A binder for the YwqK family antitoxin from Bacteroidota faced a mixed surface, where strands and loops placed aromatic and aliphatic side chains among basic and polar ones. Covering nonpolar groups is generally favorable, but polar groups stripped of water need new partners. All effects on binding described here, like the structures, were computed rather than measured.

The target sequence, possibly one domain of the protein: MQSVNRIIFFVLVLSFFQNGKAQDKVKTFYDSGNLKTEGIIKNGKRSSDWSYYFEDGNLRAIEKYRSGFIVQKKEYFESGELKVSVYMLNASNALQAYYYDREGRLIKSGLLNNDQQEIGEWLYYSDTGELIKTLKFKDGQIID

The starting design, a 75-residue helical minibinder: MDIEKLKEKMKEIGKKYLNEDEFEFFLDQVDIMEDVIEDPGKTPEKAVKILFTDDEKTEPMRKELLEVVKEIEKQ

The predicted pose of the binder on its target:
Amino acid sequence: MQSVNRIIFFVLVLSFFQNGKAQDKVKTFYDSGNLKTEGIIKNGKRSSDWSYYFEDGNLRAIEKYRSGFIVQKKEYFESGELKVSVYMLNASNALQAYYYDREGRLIKSGLLNNDQQEIGEWLYYSDTGELIKTLKFKDGQIID
Amino acid sequence: MDIEKLKEKMKEIGKKYLNEDEFEFFLDQVDIMEDVIEDPGKTPEKAVKILFTDDEKTEPMRKELLEVVKEIEKQ
């Protein structure tokens, strides 16, 4: 099995339009030179998949965008297990979030606003899955 | 379960209830549904309940989506 060495460069001045739309690729790097972030800017806004990596190269997070709005996010522990899932809701601008421990147990869940700050009622669970606490938030701040 | 068949049925239902802009967002949610099912403890039924809220305006569509999920799970 062969490996493919690829060098991905940003082309900021000269762009080829795909389907008549301007797109720019974005990459950032750790001081070590390892890839940290990559994604696409389309028409000045984040679009499609945005990937984030730990310095060792393992996937840390992936966000999916449509026209600058986040529609999905998944974050991972460095060991690879799912840590956070965030999903767009169809009837509102709110995002539903779920947090997990390394064993896949749900720790907490609730809603986020479009800036990913906690809103509304958040539910917290024990190691056995029992609801043990609720907190109410307004734009990231506890109010009840 | 046959995810491709489920997705096609969901698209048919979305076309009955949604205008073009709403339908474009709906298509994103249909694609996201596969990713939700991969989360711990999630099923196709739970994914629909998560992604499609149960308010007065969306309840009829959500009901049909859930019925299709149940129908396809039995196949």

Each variant was made from and compared with the best design so far, called the reference.

The first variant combined D35S, F52Y and T58N, and predicted affinity rose. On the binder's second helix, Ser35 gave up the aspartate's salt bridge to target Lys64 but hydrogen-bonded to target Gln72 and Lys74. Binder Tyr52 lay against target Asn90 as the phenylalanine had, while Asn58 only grazed it. The changes shared the credit, and all three entered the reference.

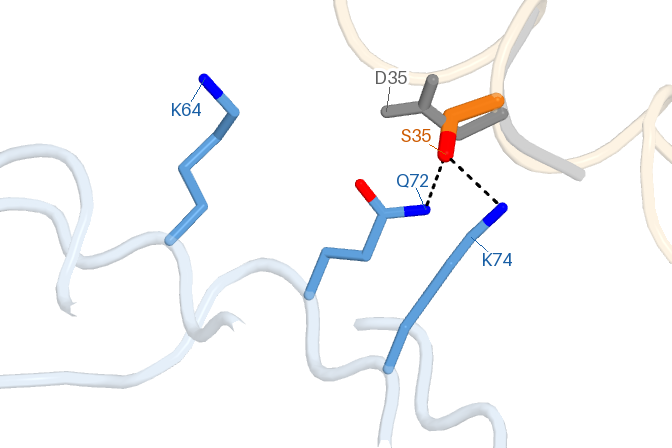
D35S is shown with target Lys64, Gln72 and Lys74, with the old side chain gray, the new one orange and target residues blue. Dashes in these pictures mark polar contacts in a single prediction; the text counts only contacts that most of the models share.

F25L, D39N and I50V brought a large predicted loss, with no reliable placement of the binder. Binder loop residue Asp39 had formed a salt bridge with target Lys74 and hydrogen bonds with Ser85 and Tyr87, a network that a neutral amide might weaken. However, binder Phe25 and Ile50 had also packed against the target, so the cause remained open.

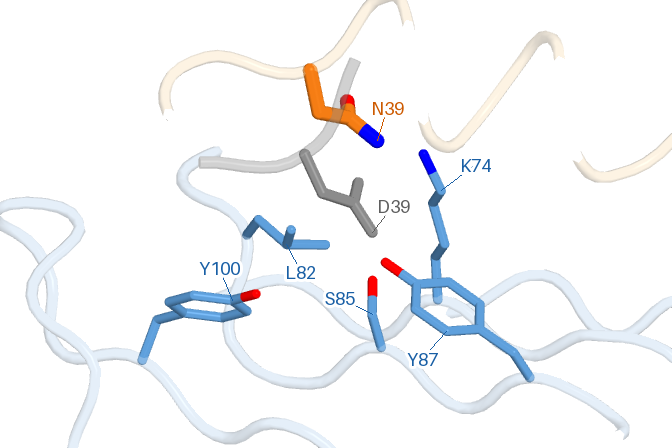
D39N is laid onto the reference pose beside target Lys74, Ser85 and Tyr87.

With F25I, F26S and K42M, predicted affinity rose. Binder Met42 kept the lysine's contact with target Tyr98 but lost its hydrogen bond to Tyr100. An uncharged chain may suit that aromatic neighborhood, although the contacts did not clearly explain the gain: binder Ile25 only brushed target Met88, and binder position 26 had no lasting partner. All three changes were carried forward.

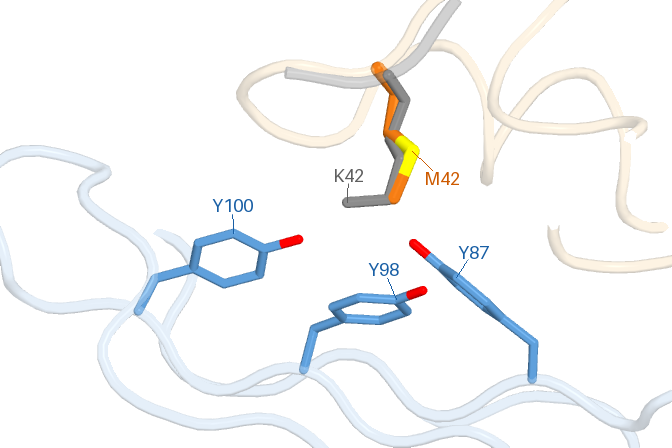
K42M is shown with target Tyr87, Tyr98 and Tyr100.

I50V, L51N and Y52H were expected to hurt badly, and no dependable complex emerged. On the binder's third helix, Ile50 had rested against target Gln96 and Tyr98, and Leu51 against target Tyr87. Shortening one and making the other polar plausibly eroded this packing, though replacing binder Tyr52 could also have mattered.

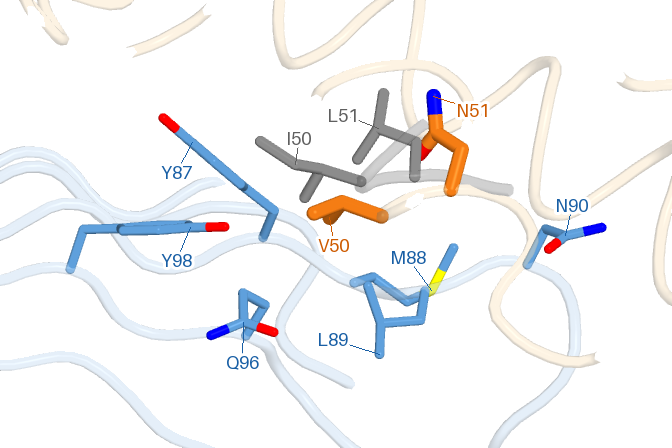
L51N and I50V are laid onto the reference pose near target Tyr87, Asn90, Gln96 and Tyr98.

Predicted affinity fell with D28N, D55N and N58S. On the binder's second helix, Asn28 kept the aspartate's packing but reduced its salt bridge with target Arg66 to a hydrogen bond. On the fourth helix, Ser58 lost the hydrogen bond that Asn58 had by then formed with target Asn90. Either could have contributed.

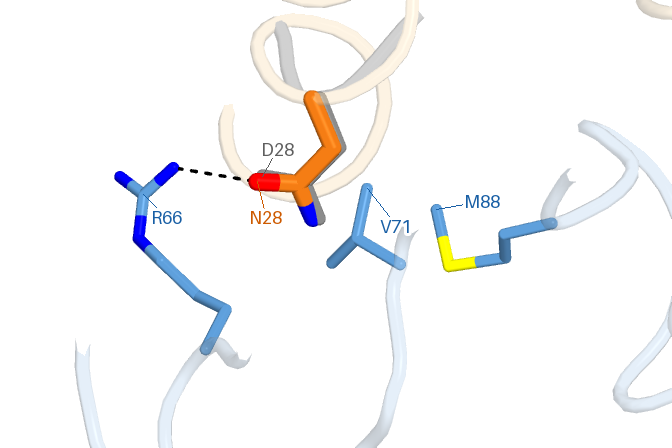
D28N is shown with target Arg66, Val71 and Met88.

The combination of D28T, V36T and D39Q produced a large predicted loss. The binder shifted, with its Thr36 hydrogen-bonding to target Tyr98 and its Gln39 to target Ser109 and Tyr125. These new bonds apparently could not replace the two aspartates' salt bridges to target Arg66 and Lys74.

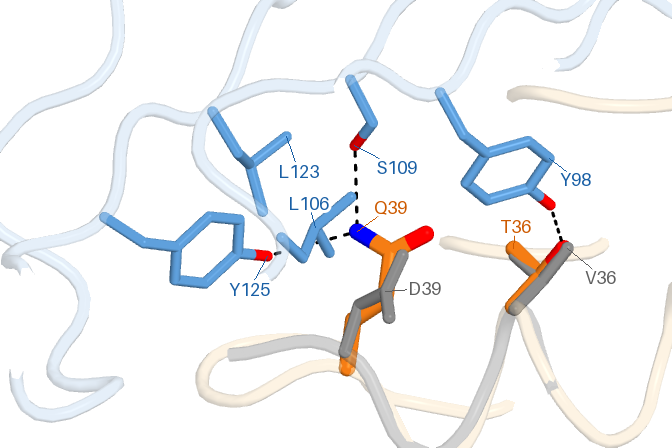
D39Q and V36T appear near target Tyr98, Leu106, Ser109 and Tyr125, with the old binder laid onto the new pose.

For D28L, M42V and N58Q, predicted affinity fell steeply. Binder Leu28 packed where the aspartate had but could not pair with the charge of target Arg66. The binder's shorter Val42 lost hold of target Tyr98, and its Gln58 lacked the hydrogen bond to target Asn90. No single loss could be blamed.

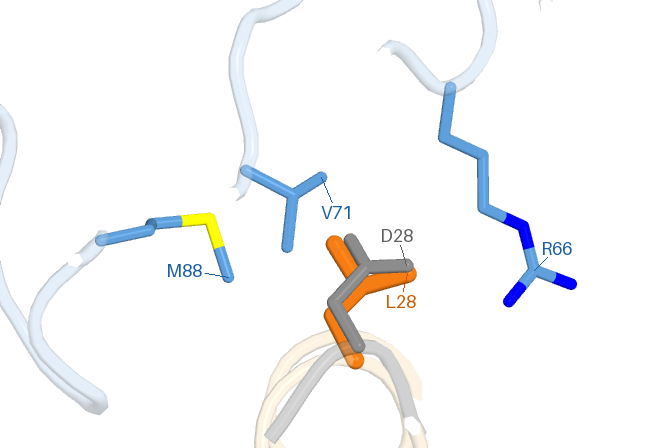
D28L is shown with target Arg66, Val71 and Met88.

S35D, N58T and I72L together were expected to hurt. Binder Asp35 still bonded to target Gln72, but its backbone no longer bonded to target Lys74. Binder Thr58 touched target Asn90 without hydrogen-bonding, and binder position 72 stayed out of the interface.

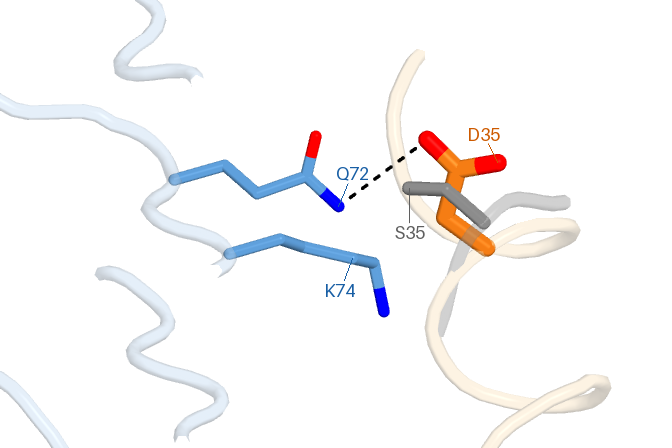
S35D is shown with target Gln72 and Lys74.

S35D alone also gave a predicted loss. The backbone bond to target Lys74 again disappeared, and the starting design's salt bridge to target Lys64 did not return. Binder Asp39 and Leu51 lost their packing against target Leu82 and Tyr87, respectively. This isolated a preference for serine, perhaps because a small, neutral side chain let the helix settle better.

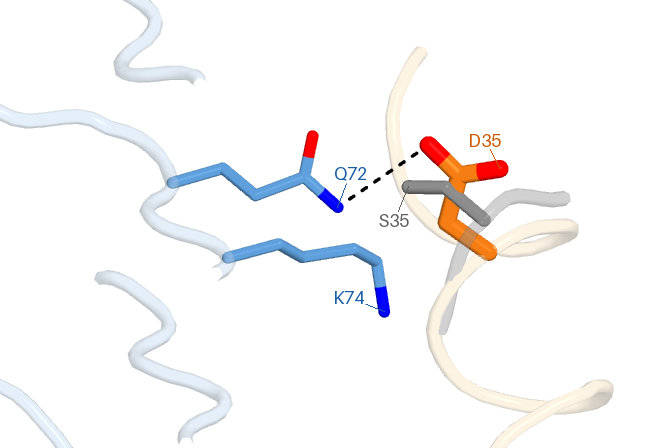
The single change S35D is shown beside target Gln72 and Lys74.

A variant carrying D39S, P40I and Y52M suffered a large predicted loss and could not be placed with confidence. It removed the binder carboxylate that paired with target Lys74, along with the proline lying against target Leu82 and Tyr100. Disruption of this loop was a plausible cause, but its effect was inseparable from that of Y52M.

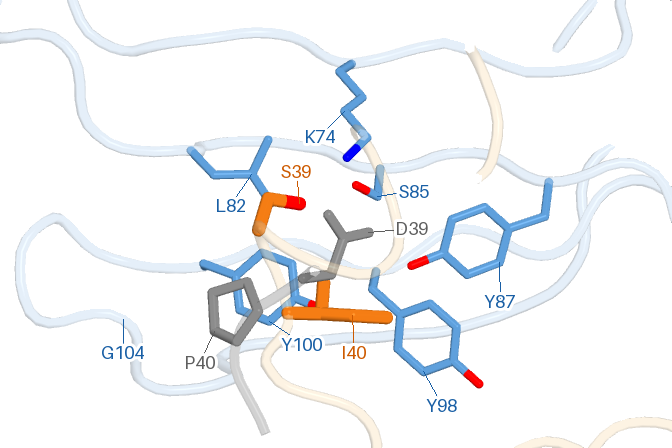
D39S and P40I are laid onto the reference pose near target Lys74, Leu82, Ser85, Tyr87 and Tyr100.

T53P was expected to help. Binder Pro53 lay against target Leu89 just as the threonine had, while binder Asn58 gained a hydrogen bond to the backbone of target Asn90. Proline restricts backbone rotation and may have held this binder loop in a favorable shape. The change joined the reference.

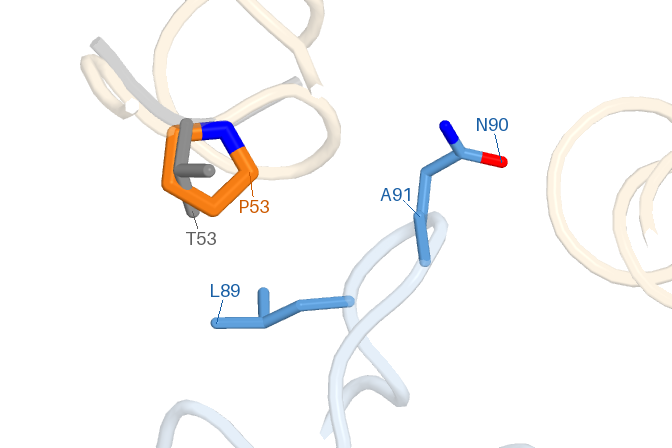
T53P is shown with target Leu89, Asn90 and Ala91.

With D55Y, predicted affinity fell sharply, and no trustworthy bound arrangement was found. Binder Asp55 had made no steady contact with the target, so contacts offered no explanation. A bulky ring may have disturbed the binder's own loop.

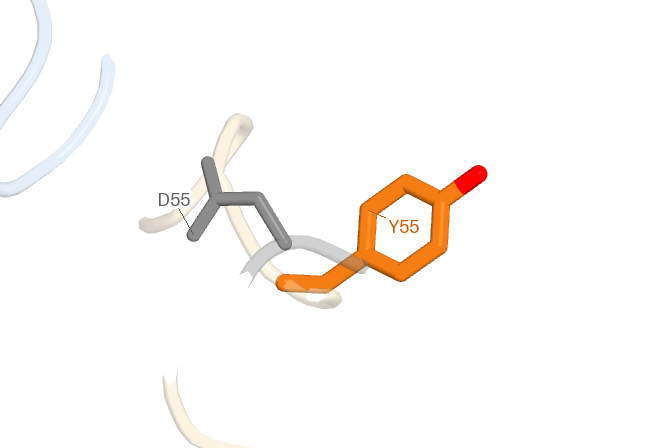
D55Y is laid onto the reference pose, with no target residue close enough to draw.

V36I, V48I and D55Y likewise brought a large predicted loss. Binder Ile36 kept the valine's contact with target Tyr87, binder Ile48 had no lasting partner, and binder Tyr55 reached target Ala91. Meanwhile, binder Leu51 lost contact with target Tyr87. Crowding at that ring was possible, but D55Y alone could have accounted for the result.

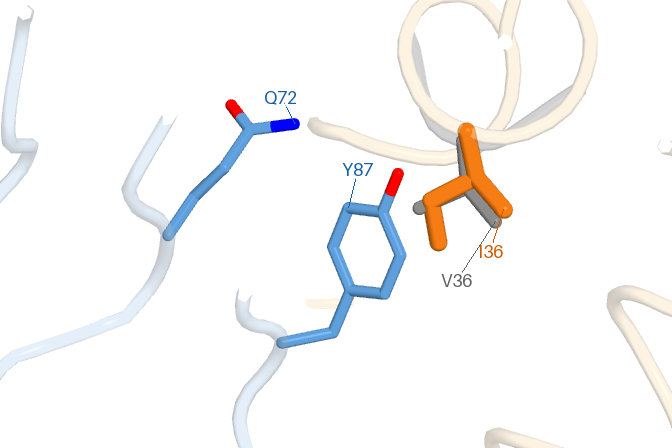
V36I is shown with target Gln72 and Tyr87.

Q29G, V36I and K49E lowered predicted affinity. Binder Gly29 lost the glutamine's hydrogen bond to the backbone of target Met88, and glycine also tends to destabilize helices. Binder Ile36 again met target Tyr87 while binder Leu51 left it. Binder position 49 remained outside the interface.

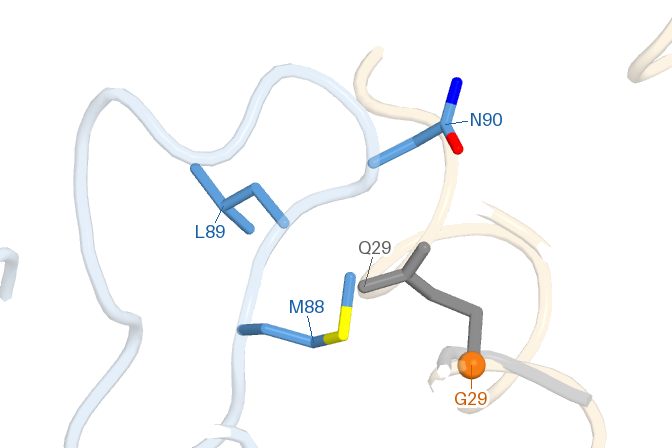
Q29G is shown with target Met88, Leu89 and Asn90.

Q75E left predicted affinity essentially unchanged. The binder's terminal residue made no persistent target contact as either amide or acid, and the reference kept its glutamine.

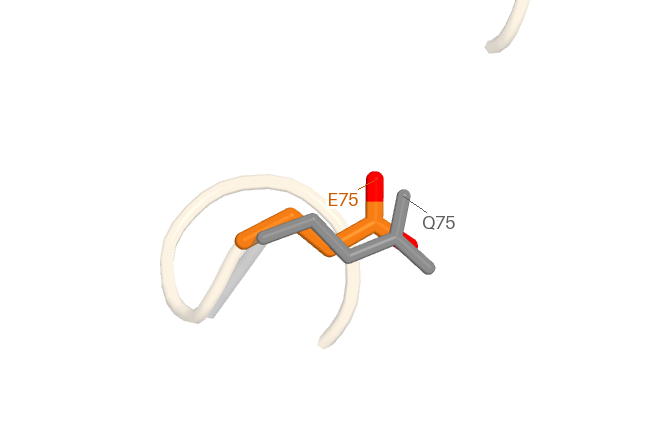
Q75E is shown with no target residue close enough to draw.

L51Q by itself was expected to hurt greatly. Binder Gln51 preserved the backbone-to-backbone hydrogen bond with target Asn90 but no longer packed against target Tyr87. Because that bond survived, the loss pointed to the value of a nonpolar side chain against the aromatic ring.

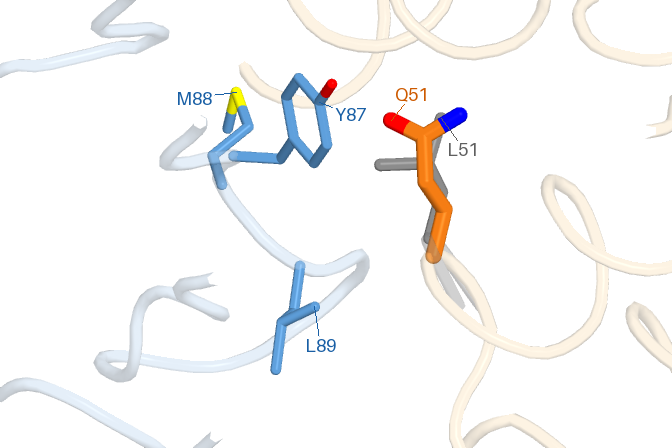
L51Q is shown with target Tyr87, Met88 and Leu89.

Combining V36I, D55Y and P60A gave a large predicted loss. As in the other variants with Ile36, binder Leu51 parted from target Tyr87. Binder Tyr55 only skimmed target Ala91, and binder position 60 had no steady partner. The presence of D55Y again obscured any cost of V36I.

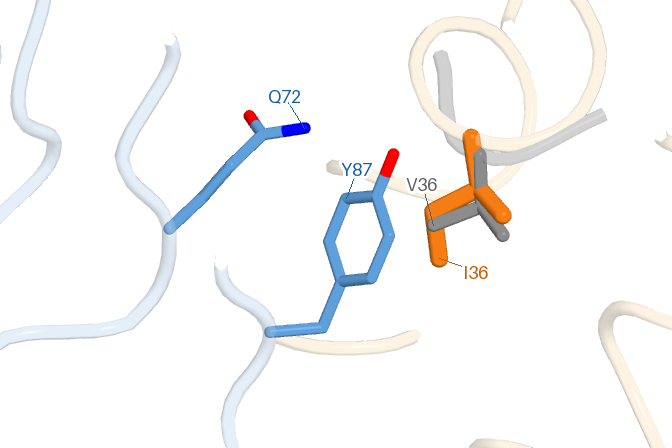
V36I is shown beside target Gln72 and Tyr87.

After E24D, P40N and Y52W, predicted affinity fell far below that of the reference. Binder positions 24 and 52 kept their contacts, while Asn40 exchanged the proline's packing for hydrogen bonds to target Ser85, Tyr87 and Tyr100. The binder's second helix lost some contacts with target Arg66, Gln72 and Lys74, suggesting that the added bonds came with a poorer overall fit.

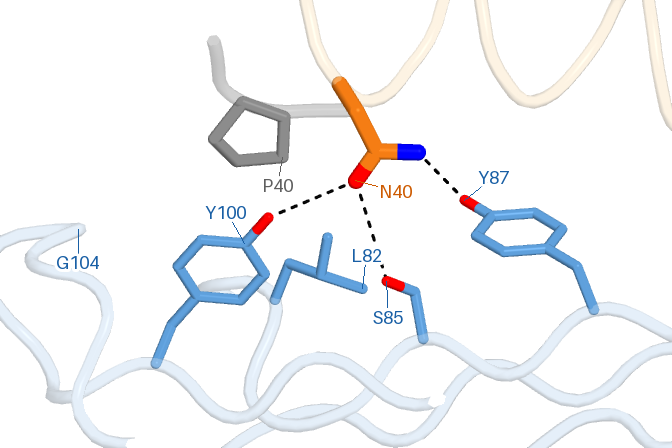
P40N is shown with target Leu82, Ser85, Tyr87 and Tyr100.

The best design was therefore the reference carrying F25I, F26S, D35S, K42M, F52Y, T53P and T58N. It had a confidently modelled interface and a large predicted gain over the start.

Its sequence was: MDIEKLKEKMKEIGKKYLNEDEFEISLDQVDIMESVIEDPGMTPEKAVKILYPDDEKNEPMRKELLEVVKEIEKQ

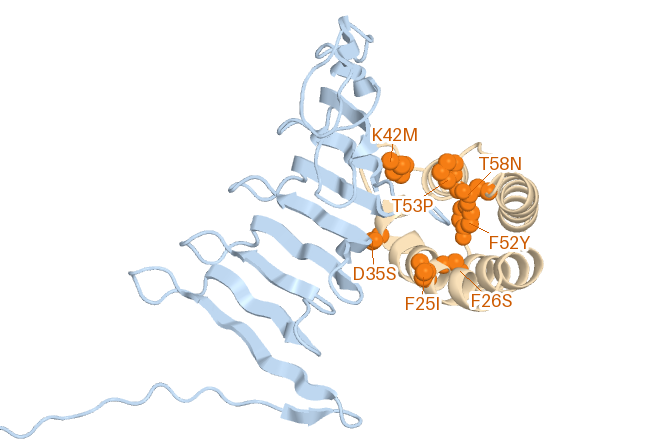
The final complex is shown with the target pale blue, the binder pale orange and the side chains that differ from the start as orange spheres.

Taken together, the predictions favored aspartates at binder positions 28 and 39, facing target Arg66 and Lys74, although neither was replaced in isolation. Between them, they preferred a small, neutral serine to aspartate at position 35. Over target Tyr87, Tyr98 and Tyr100, they favored nonpolar binder side chains, most clearly Leu51, with Val36, Pro40, Met42 and Ile50 supported only by combined changes. Around target Met88 to Asn90, they favored a rigid proline at binder position 53 and, less certainly, the hydrogen-bonding amides of Gln29 and Asn58. They argued against neutralizing the two interface aspartates, making binder position 51 polar or placing tyrosine at position 55, and more tentatively against enlarging Val36 or trading the packing of Pro40 for extra hydrogen bonds.